A nanobody against a DUF5615 domain-containing protein

A phenylalanine near the target's C-terminus sits on a strand that offers a binder both a hydrophobic face and backbone to pair with, just ahead of a run of glutamates. The target is a DUF5615 domain-containing protein from the TACK group of archaea.

Target sequence: MLPPRRRLAKGSSLPNILADENIESSIKFLKLKGFDVKHAPKGSRNSELLSLAEREERVLLTHDHDFLRIESYKPVSGTLVLLVYSIAEMEEVLLRFFEKFTFEEIKGKAFLLTKEGFFIFEEEK

Starting nanobody: QVQLVESGGGLVQTGDSLRLSCAASGRTSDIFLIGWFRQAPGKERELVAAINWKSGRRYYADFAKGRFTISRDNAKNMLYLRMSSLKPEDTAVYYCAAKVEDSFEPAASSWDYWGQGTQVTVSS

Folding the sequences together gives this model.
């Protein structure tokens, strides 16, 4: 059996995170906040990242805007693309995001996270 | 040149639904992104929702989560915004806008063509 998921202060379970290699500055903060964060293997291709994220039920965290093309990069466990780069901004934006969206709301979608707000990416049916 | 004409605005009550329409004409084959911005009194224009005209990929601001649906009819060159569960804070002028570059940018200054706007007023 998998271990139980950790919980947010507001009672929602914390999603597990797969951090793309270009998100290294965010990892320490997330772990201190109780997230289970796995670092993607160095040199992973986009398809390998998505396969790993889906298999381990982890939300993918990246700066790579290619993942917003969701018809090519299916966000099965959810994908967050950050448009902020400083450690302080990433921490603020990620805290606000996870206070607003649960794992169930993140699954199947890609998001662009900016200082102005969050944008949700969906395929037209 | 692309022309955009909005319609469907009006006065509604909290909890109501409303559908906005935007008719696109001219060189509509140049459009990559088309969407809706809104501007409340004393505020800047903010992106509500957009759609990639060719792929159908949809984009929503977080405040539109679960309440607004963007759609298109390419045969008629129409863009729609279905707004449900309307709240007084949704009161704004709604603008149809189009972008000729295939890059998503939420800032209004990066969008190329604009309609005249249609007023939506949600009373308590």
């Amino acid at each position: 059996m998998l271990p139980p998921r950790r919980r947010l202060a507001k009672g929602s379970s914390l999603p597990n995170i797969l951090a793309d290699e270009n998100i290294e500055s965010s990892i320490k903060f997330l772990k201190l906040k109780g997230f289970d964060v796995k670092h993607a293997p160095k040199g992973s291709r986009n398809s390998e990242l998505l396969s790993l994220a889906e298999r381990e039920e982890r939300v993918l965290l990246t700066h790579d805007h290619d993942f917003l093309r969701i018809e090519s990069y299916k966000p099965v466990s959810g994908t967050l693309v950050l448009l902020v780069y400083s450690i302080a901004e990433m921490e603020e934006v990620l805290l606000r995001f996870f206070e607003k969206f649960t794992f169930e709301e993140i699954k199947g979608k890609a998001f662009l996270l900016t200082k102005e707000g969050f944008f949700i990416f969906e395929e037209e049916k | 040149q692309v022309q955009l004409v909005e319609s469907g605005g009006g006065l509604v009550q909290t909890g109501d639904s409303l559908r906005l329409s935007c008719a696109a004409s001219g060189r509509t084959s140049d459009i990559f992104l088309i969407g809706w911005f809104r501007q409340a009194p004393g505020k800047e224009r903010e992106l509500v929702a957009a759609i990639n005209w060719k792929s159908g990929r949809r984009y929503y601001a977080d405040f539109a989560k679960g309440r607004f649906t963007i759609s298109r009819d390419n045969a008629k060159n129409m863009l729609y915004l279905r707004m449900s569960s309307l709240k007084p804070e949704d009161t704004a002028v709604y603008y149809c806008a189009a972008k000729v570059e295939d890059s998503f940018e939420p800032a209004a200054s990066s969008w190329d063509y604009w309609g005249q706007g249609t007023q939506v007023t949600v009373s308590s």

Every structure and outcome here is computed, and no binding has been measured. Numbering is sequential along each chain and follows no antibody scheme.

That phenylalanine is Phe121. The starting nanobody lies along its strand, with binder Gly56, Arg58, Tyr60 and Asp62 forming backbone hydrogen bonds to target Glu124, Glu122, Ile120 and Phe118, respectively. Tyr59 of CDR2 and Phe104 of CDR3 cover Phe121, while binder Leu47, Ala61 and Pro106 gather around target Phe119.

The first design is R58P/F104D. Besides pairing with target Glu122, binder Arg58 hydrogen-bonds to the backbone of Glu123 and lies against Glu124, while Phe104 rests on target Leu112, Phe119 and Phe121. The design is a far poorer predicted binder than the start, with no reliable docked arrangement. Proline lacks the amide hydrogen used in strand pairing and aspartate brings charge to a hydrophobic patch, so either could be responsible.

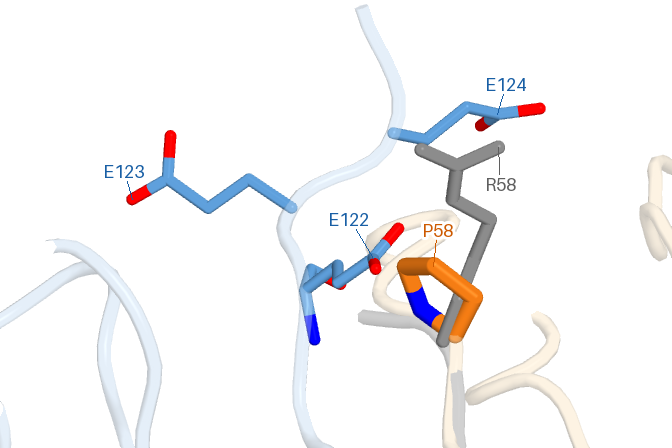
R58P laid onto the earlier pose beside target Glu122, Glu123 and Glu124, with the old side chain gray, the new one orange and target residues blue. Dashes in these pictures mark polar contacts in a single prediction; the description keeps to bonds found in a majority of the models.

R58M changes only that arginine beside the target's glutamates. It is predicted to bind better and becomes the running best. Met58 keeps the backbone pairing with Glu122, gives up the bond to Glu123, and lies along Glu122 and Glu124. A flexible, unbranched chain probably fits well against the glutamates' methylene groups, even without a positive charge.

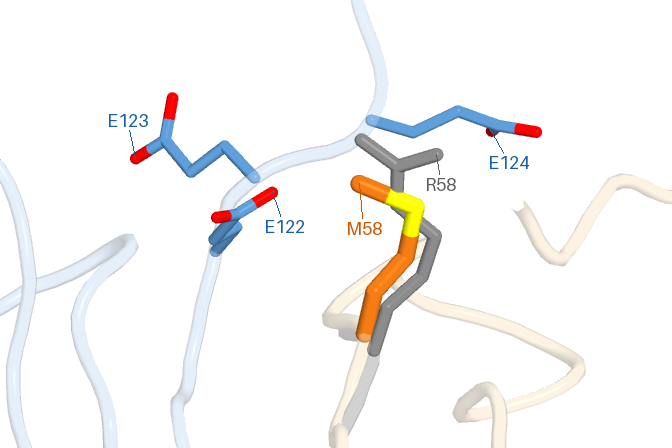
R58M beside target Glu122, Glu123 and Glu124.

On that background, S55E replaces a CDR2 serine that only grazes target Glu71. The calculation disfavors it. The new carboxylate sits near that of Glu71, so repulsion is the likely cost.

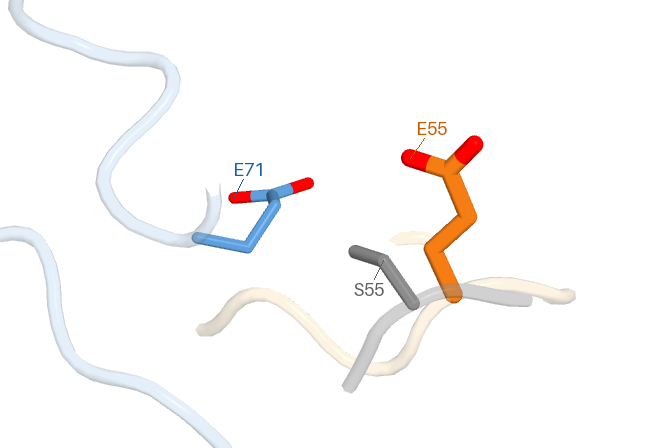
S55E beside target Glu71.

G56Q adds a side chain to the glycine whose backbone pairs with target Glu124. Predicted binding is essentially unchanged, and the mutation is not kept. Gln56 preserves the hydrogen bond and also leans on Glu124, a contact that seems to add little.

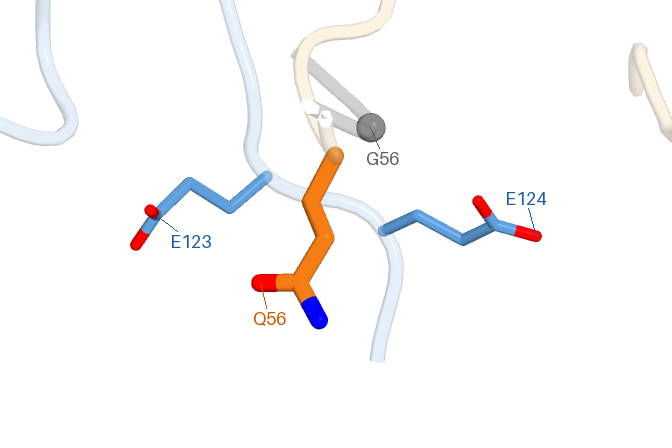
G56Q with target Glu123 and Glu124.

I51L/S55R/M58E alters binder Ile51 and Ser55, which brush target Glu124 and Glu71 respectively, and the methionine lying along Glu122 and Glu124. It underperforms badly in silico, yielding no dependable complex. A glutamate placed among glutamates is the obvious suspect, though the mutations are not separated.

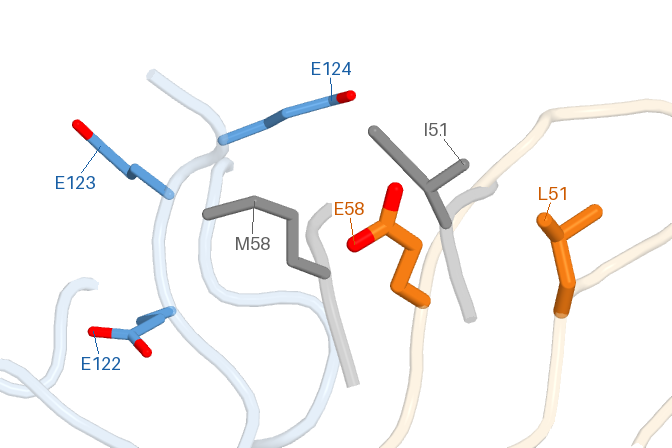
M58E and I51L with target Glu122, Glu123 and Glu124.

M58H exchanges just the methionine that contacts target Glu122 and Glu124. It is predicted to bind far worse, and the nanobody can no longer be placed with confidence. A short, rigid, polar ring presumably cannot follow the glutamate side chains as methionine or arginine can.

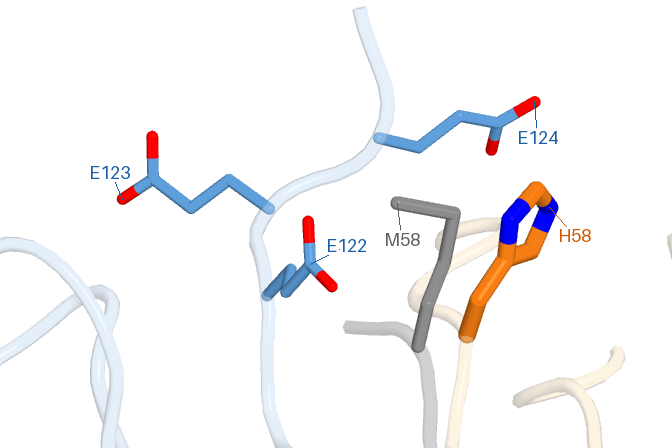
M58H with target Glu122, Glu123 and Glu124.

S55A removes the hydroxyl from the serine at the edge of target Glu71. The calculation finds it about level with the running best, and serine stays. Alanine makes the same marginal contact, suggesting that the hydroxyl contributes little.

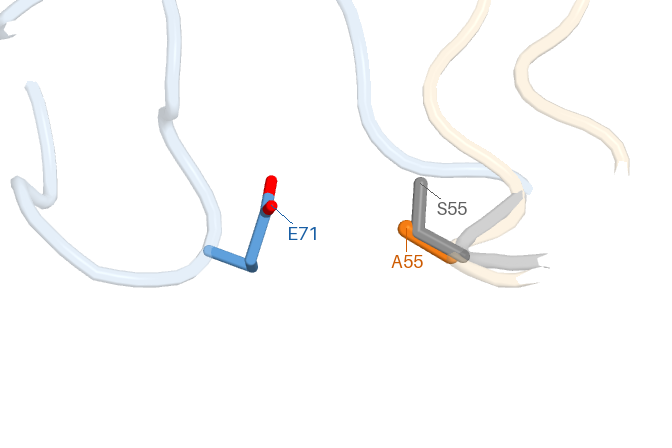
S55A beside target Glu71.

S55T/G56S/F104W changes that serine, the glycine paired with target Glu124, and the phenylalanine over Leu112, Phe119 and Phe121. The design is strongly disfavored by the calculation and has no trustworthy pose. Tryptophan may be too bulky for the patch, but the CDR2 mutations could share the blame.

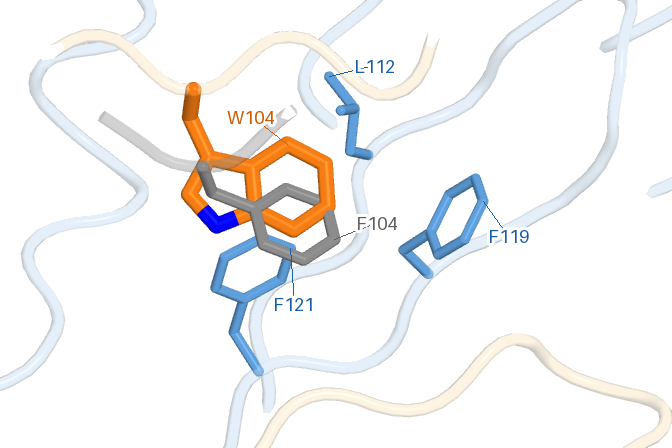
F104W with target Leu112, Phe119 and Phe121.

Next comes I51T/R57Y/F104S. In the running best, binder Arg57 forms a salt bridge with target Glu71, hydrogen-bonds to the Leu68 backbone and contacts Arg69, Ile70 and Phe121; Ile51 skims Glu124 and Phe104 covers the hydrophobic patch. This is a much poorer predicted binder, without a convincing complex. Tyrosine cannot replace the salt bridge and serine offers little nonpolar surface, and either loss might suffice.

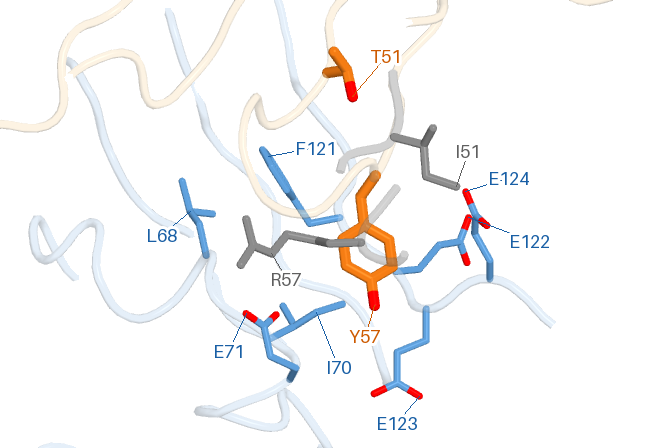
R57Y and I51T with target Leu68, Ile70, Glu71 and Phe121 through Glu124.

S55L/M58F replaces the serine near target Glu71 and the methionine along Glu122 and Glu124. It is predicted to bind worse. Leu55 remains peripheral, while Phe58 keeps the backbone bond and the Glu124 contact but no longer lies against Glu122. Binder Arg57 also loses touch with target Arg69 and Ile70. Taken with the histidine result, this suggests that position 58 needs a pliable shape more than hydrophobicity alone.

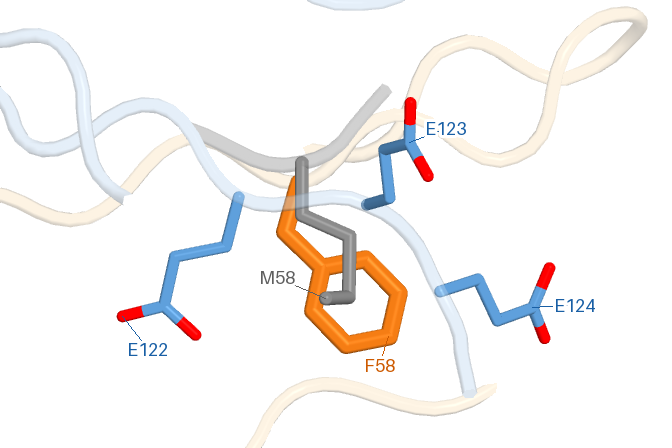
M58F with target Glu122, Glu123 and Glu124.

I51W/F104I/P106R changes the isoleucine near target Glu124, the phenylalanine on the hydrophobic patch and the proline against Phe119. The result is roughly a tie in silico, and none is carried forward. Trp51 reaches Glu124, Ile104 contacts Leu68 and Phe121, and Arg106 covers Leu112 and Phe119. CDR3 seems to share out the same surface differently, although gains and losses may also cancel.

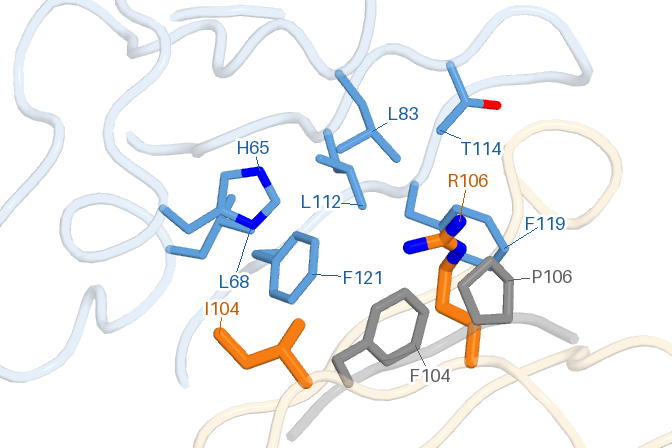
F104I and P106R with target residues including Leu68, Leu112, Phe119 and Phe121.

R57M/M58Y/F104D replaces the arginine bridged to target Glu71, the methionine along Glu122 and the phenylalanine over Phe121. It is predicted to bind far worse, and no credible pose emerges. A lost salt bridge, a ring at position 58 and a charge on the hydrophobic patch are all plausible causes.

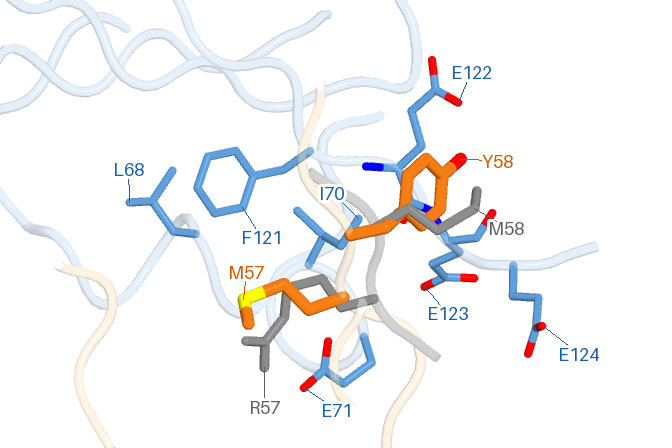
R57M and M58Y laid onto the earlier pose, with target Leu68, Ile70, Glu71 and Phe121 through Glu124.

V100I/E105D makes conservative changes at CDR3 residues with no lasting target contact. The calculation shows no real preference, so the running best stands. Neither new residue engages the target, and a hydrogen bond that appears between binder Ser55 and target Glu71 brings no evident benefit.

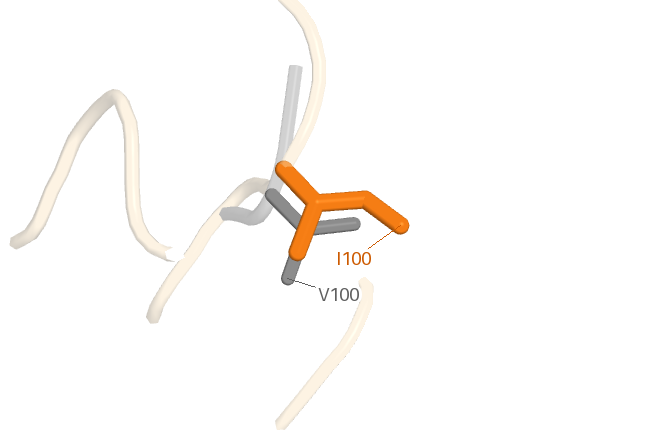
V100I, with no target residue near enough to draw.

Y59K replaces the tyrosine resting against target Phe121. It underperforms in silico. Lys59 still reaches Phe121, but binder Arg57 loses its contact with target Arg69. A slender, charged chain is probably a poorer partner for the phenyl ring than another aromatic.

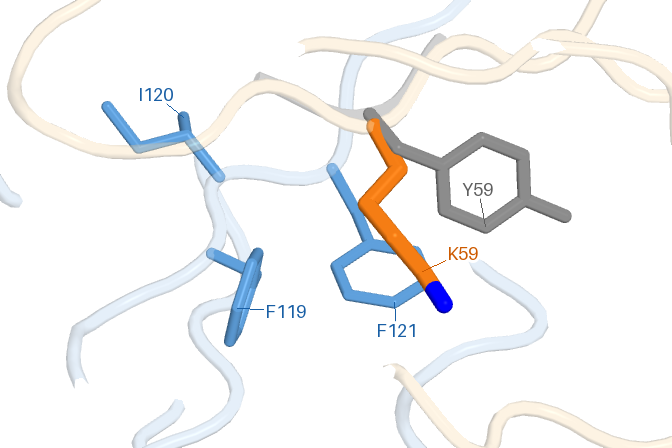
Y59K with target Phe119, Ile120 and Phe121.

G56Y/P106A alters the glycine paired with target Glu124 and the proline on Phe119. The design is a poorer predicted binder. Both interactions survive, so the contacts do not explain the decline.

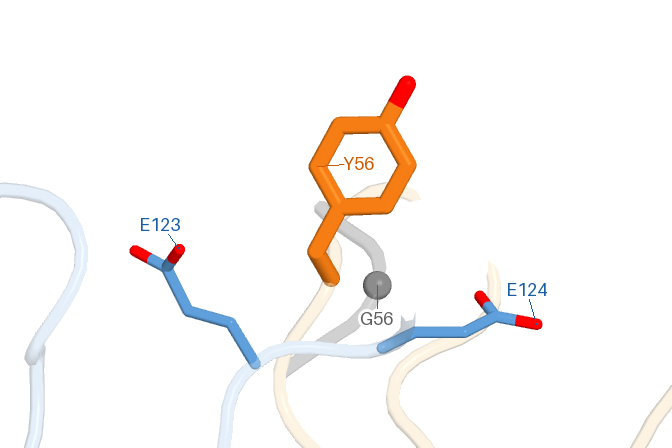
G56Y with target Glu123 and Glu124.

V100L/F104V changes a valine with no persistent target contact and the phenylalanine over Leu112, Phe119 and Phe121. It is predicted to bind far better, and both mutations join R58M in the running best. Leu100 makes no stable contact, while Val104 keeps Leu112 and Phe121 but leaves Phe119, which binder Tyr59 now reaches. Binder Pro106 gains target Thr114, although Arg57 loses target Ile70 and binder Glu105 approaches the like-charged Glu116. The smaller residue may let the loops settle differently, or Leu100 may reshape CDR3 from within.

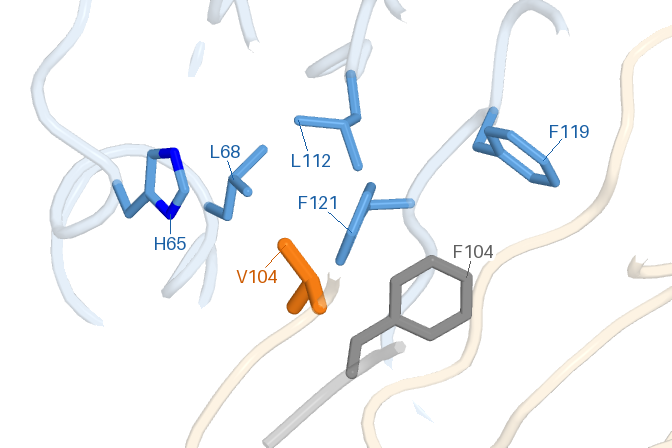
F104V with target His65, Leu68, Leu112, Phe119 and Phe121.

F32Y/S55E/V104Y alters Phe32 in CDR1 and Ser55, neither now in regular contact with the target, and the valine on Leu112 and Phe121. It outperforms the running best in silico and replaces it. Tyr104 keeps Phe121 and trades Leu112 for the target's helical His65 and Leu68, which may explain the gain. Tyr32 stays out of the interface, though an indirect effect is possible. Glu55 again sits near target Glu71; since it was disfavored alone, it may be a cost that the other mutations outweigh.

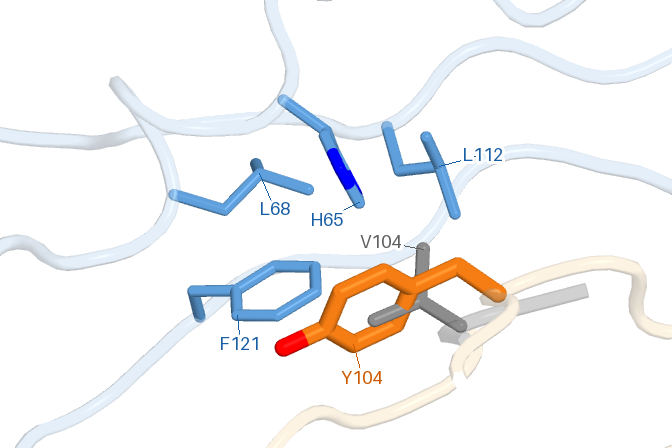
V104Y with target His65, Leu68, Leu112 and Phe121.

That design is the best overall. It carries F32Y/S55E/R58M/V100L/F104Y, has a confidently modelled interface and is a far better predicted binder than the start.

Final nanobody: QVQLVESGGGLVQTGDSLRLSCAASGRTSDIYLIGWFRQAPGKERELVAAINWKEGRMYYADFAKGRFTISRDNAKNMLYLRMSSLKPEDTAVYYCAAKLEDSYEPAASSWDYWGQGTQVTVSS

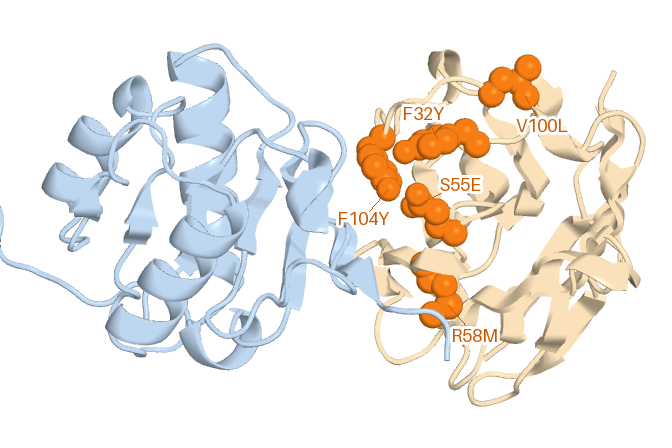
The whole final complex, with the target pale blue, the binder pale orange and side chains that differ from the start as orange spheres.

The predictions favor a binder that pairs its backbone with the target's strand, here through positions 58, 60 and 62, and covers Phe119 and Phe121. They favor flexible methionine at 58 and tyrosine over lysine at 59. Position 104 suits a hydrophobic or aromatic residue, with valine and tyrosine appearing in the improved designs, though always alongside other mutations. Arg57, bridged to target Glu71, looks worth keeping, as do the unvaried framework salt bridges from Asp62, Lys65 and Arg72 to target Lys100, Glu122 and Glu124.

The predictions disfavor histidine at 58 and, on its own, glutamate at 55. On the weaker evidence of combined mutations, they also argue against other rings, proline or glutamate at 58, against replacing Arg57, and against aspartate, serine or tryptophan at 104.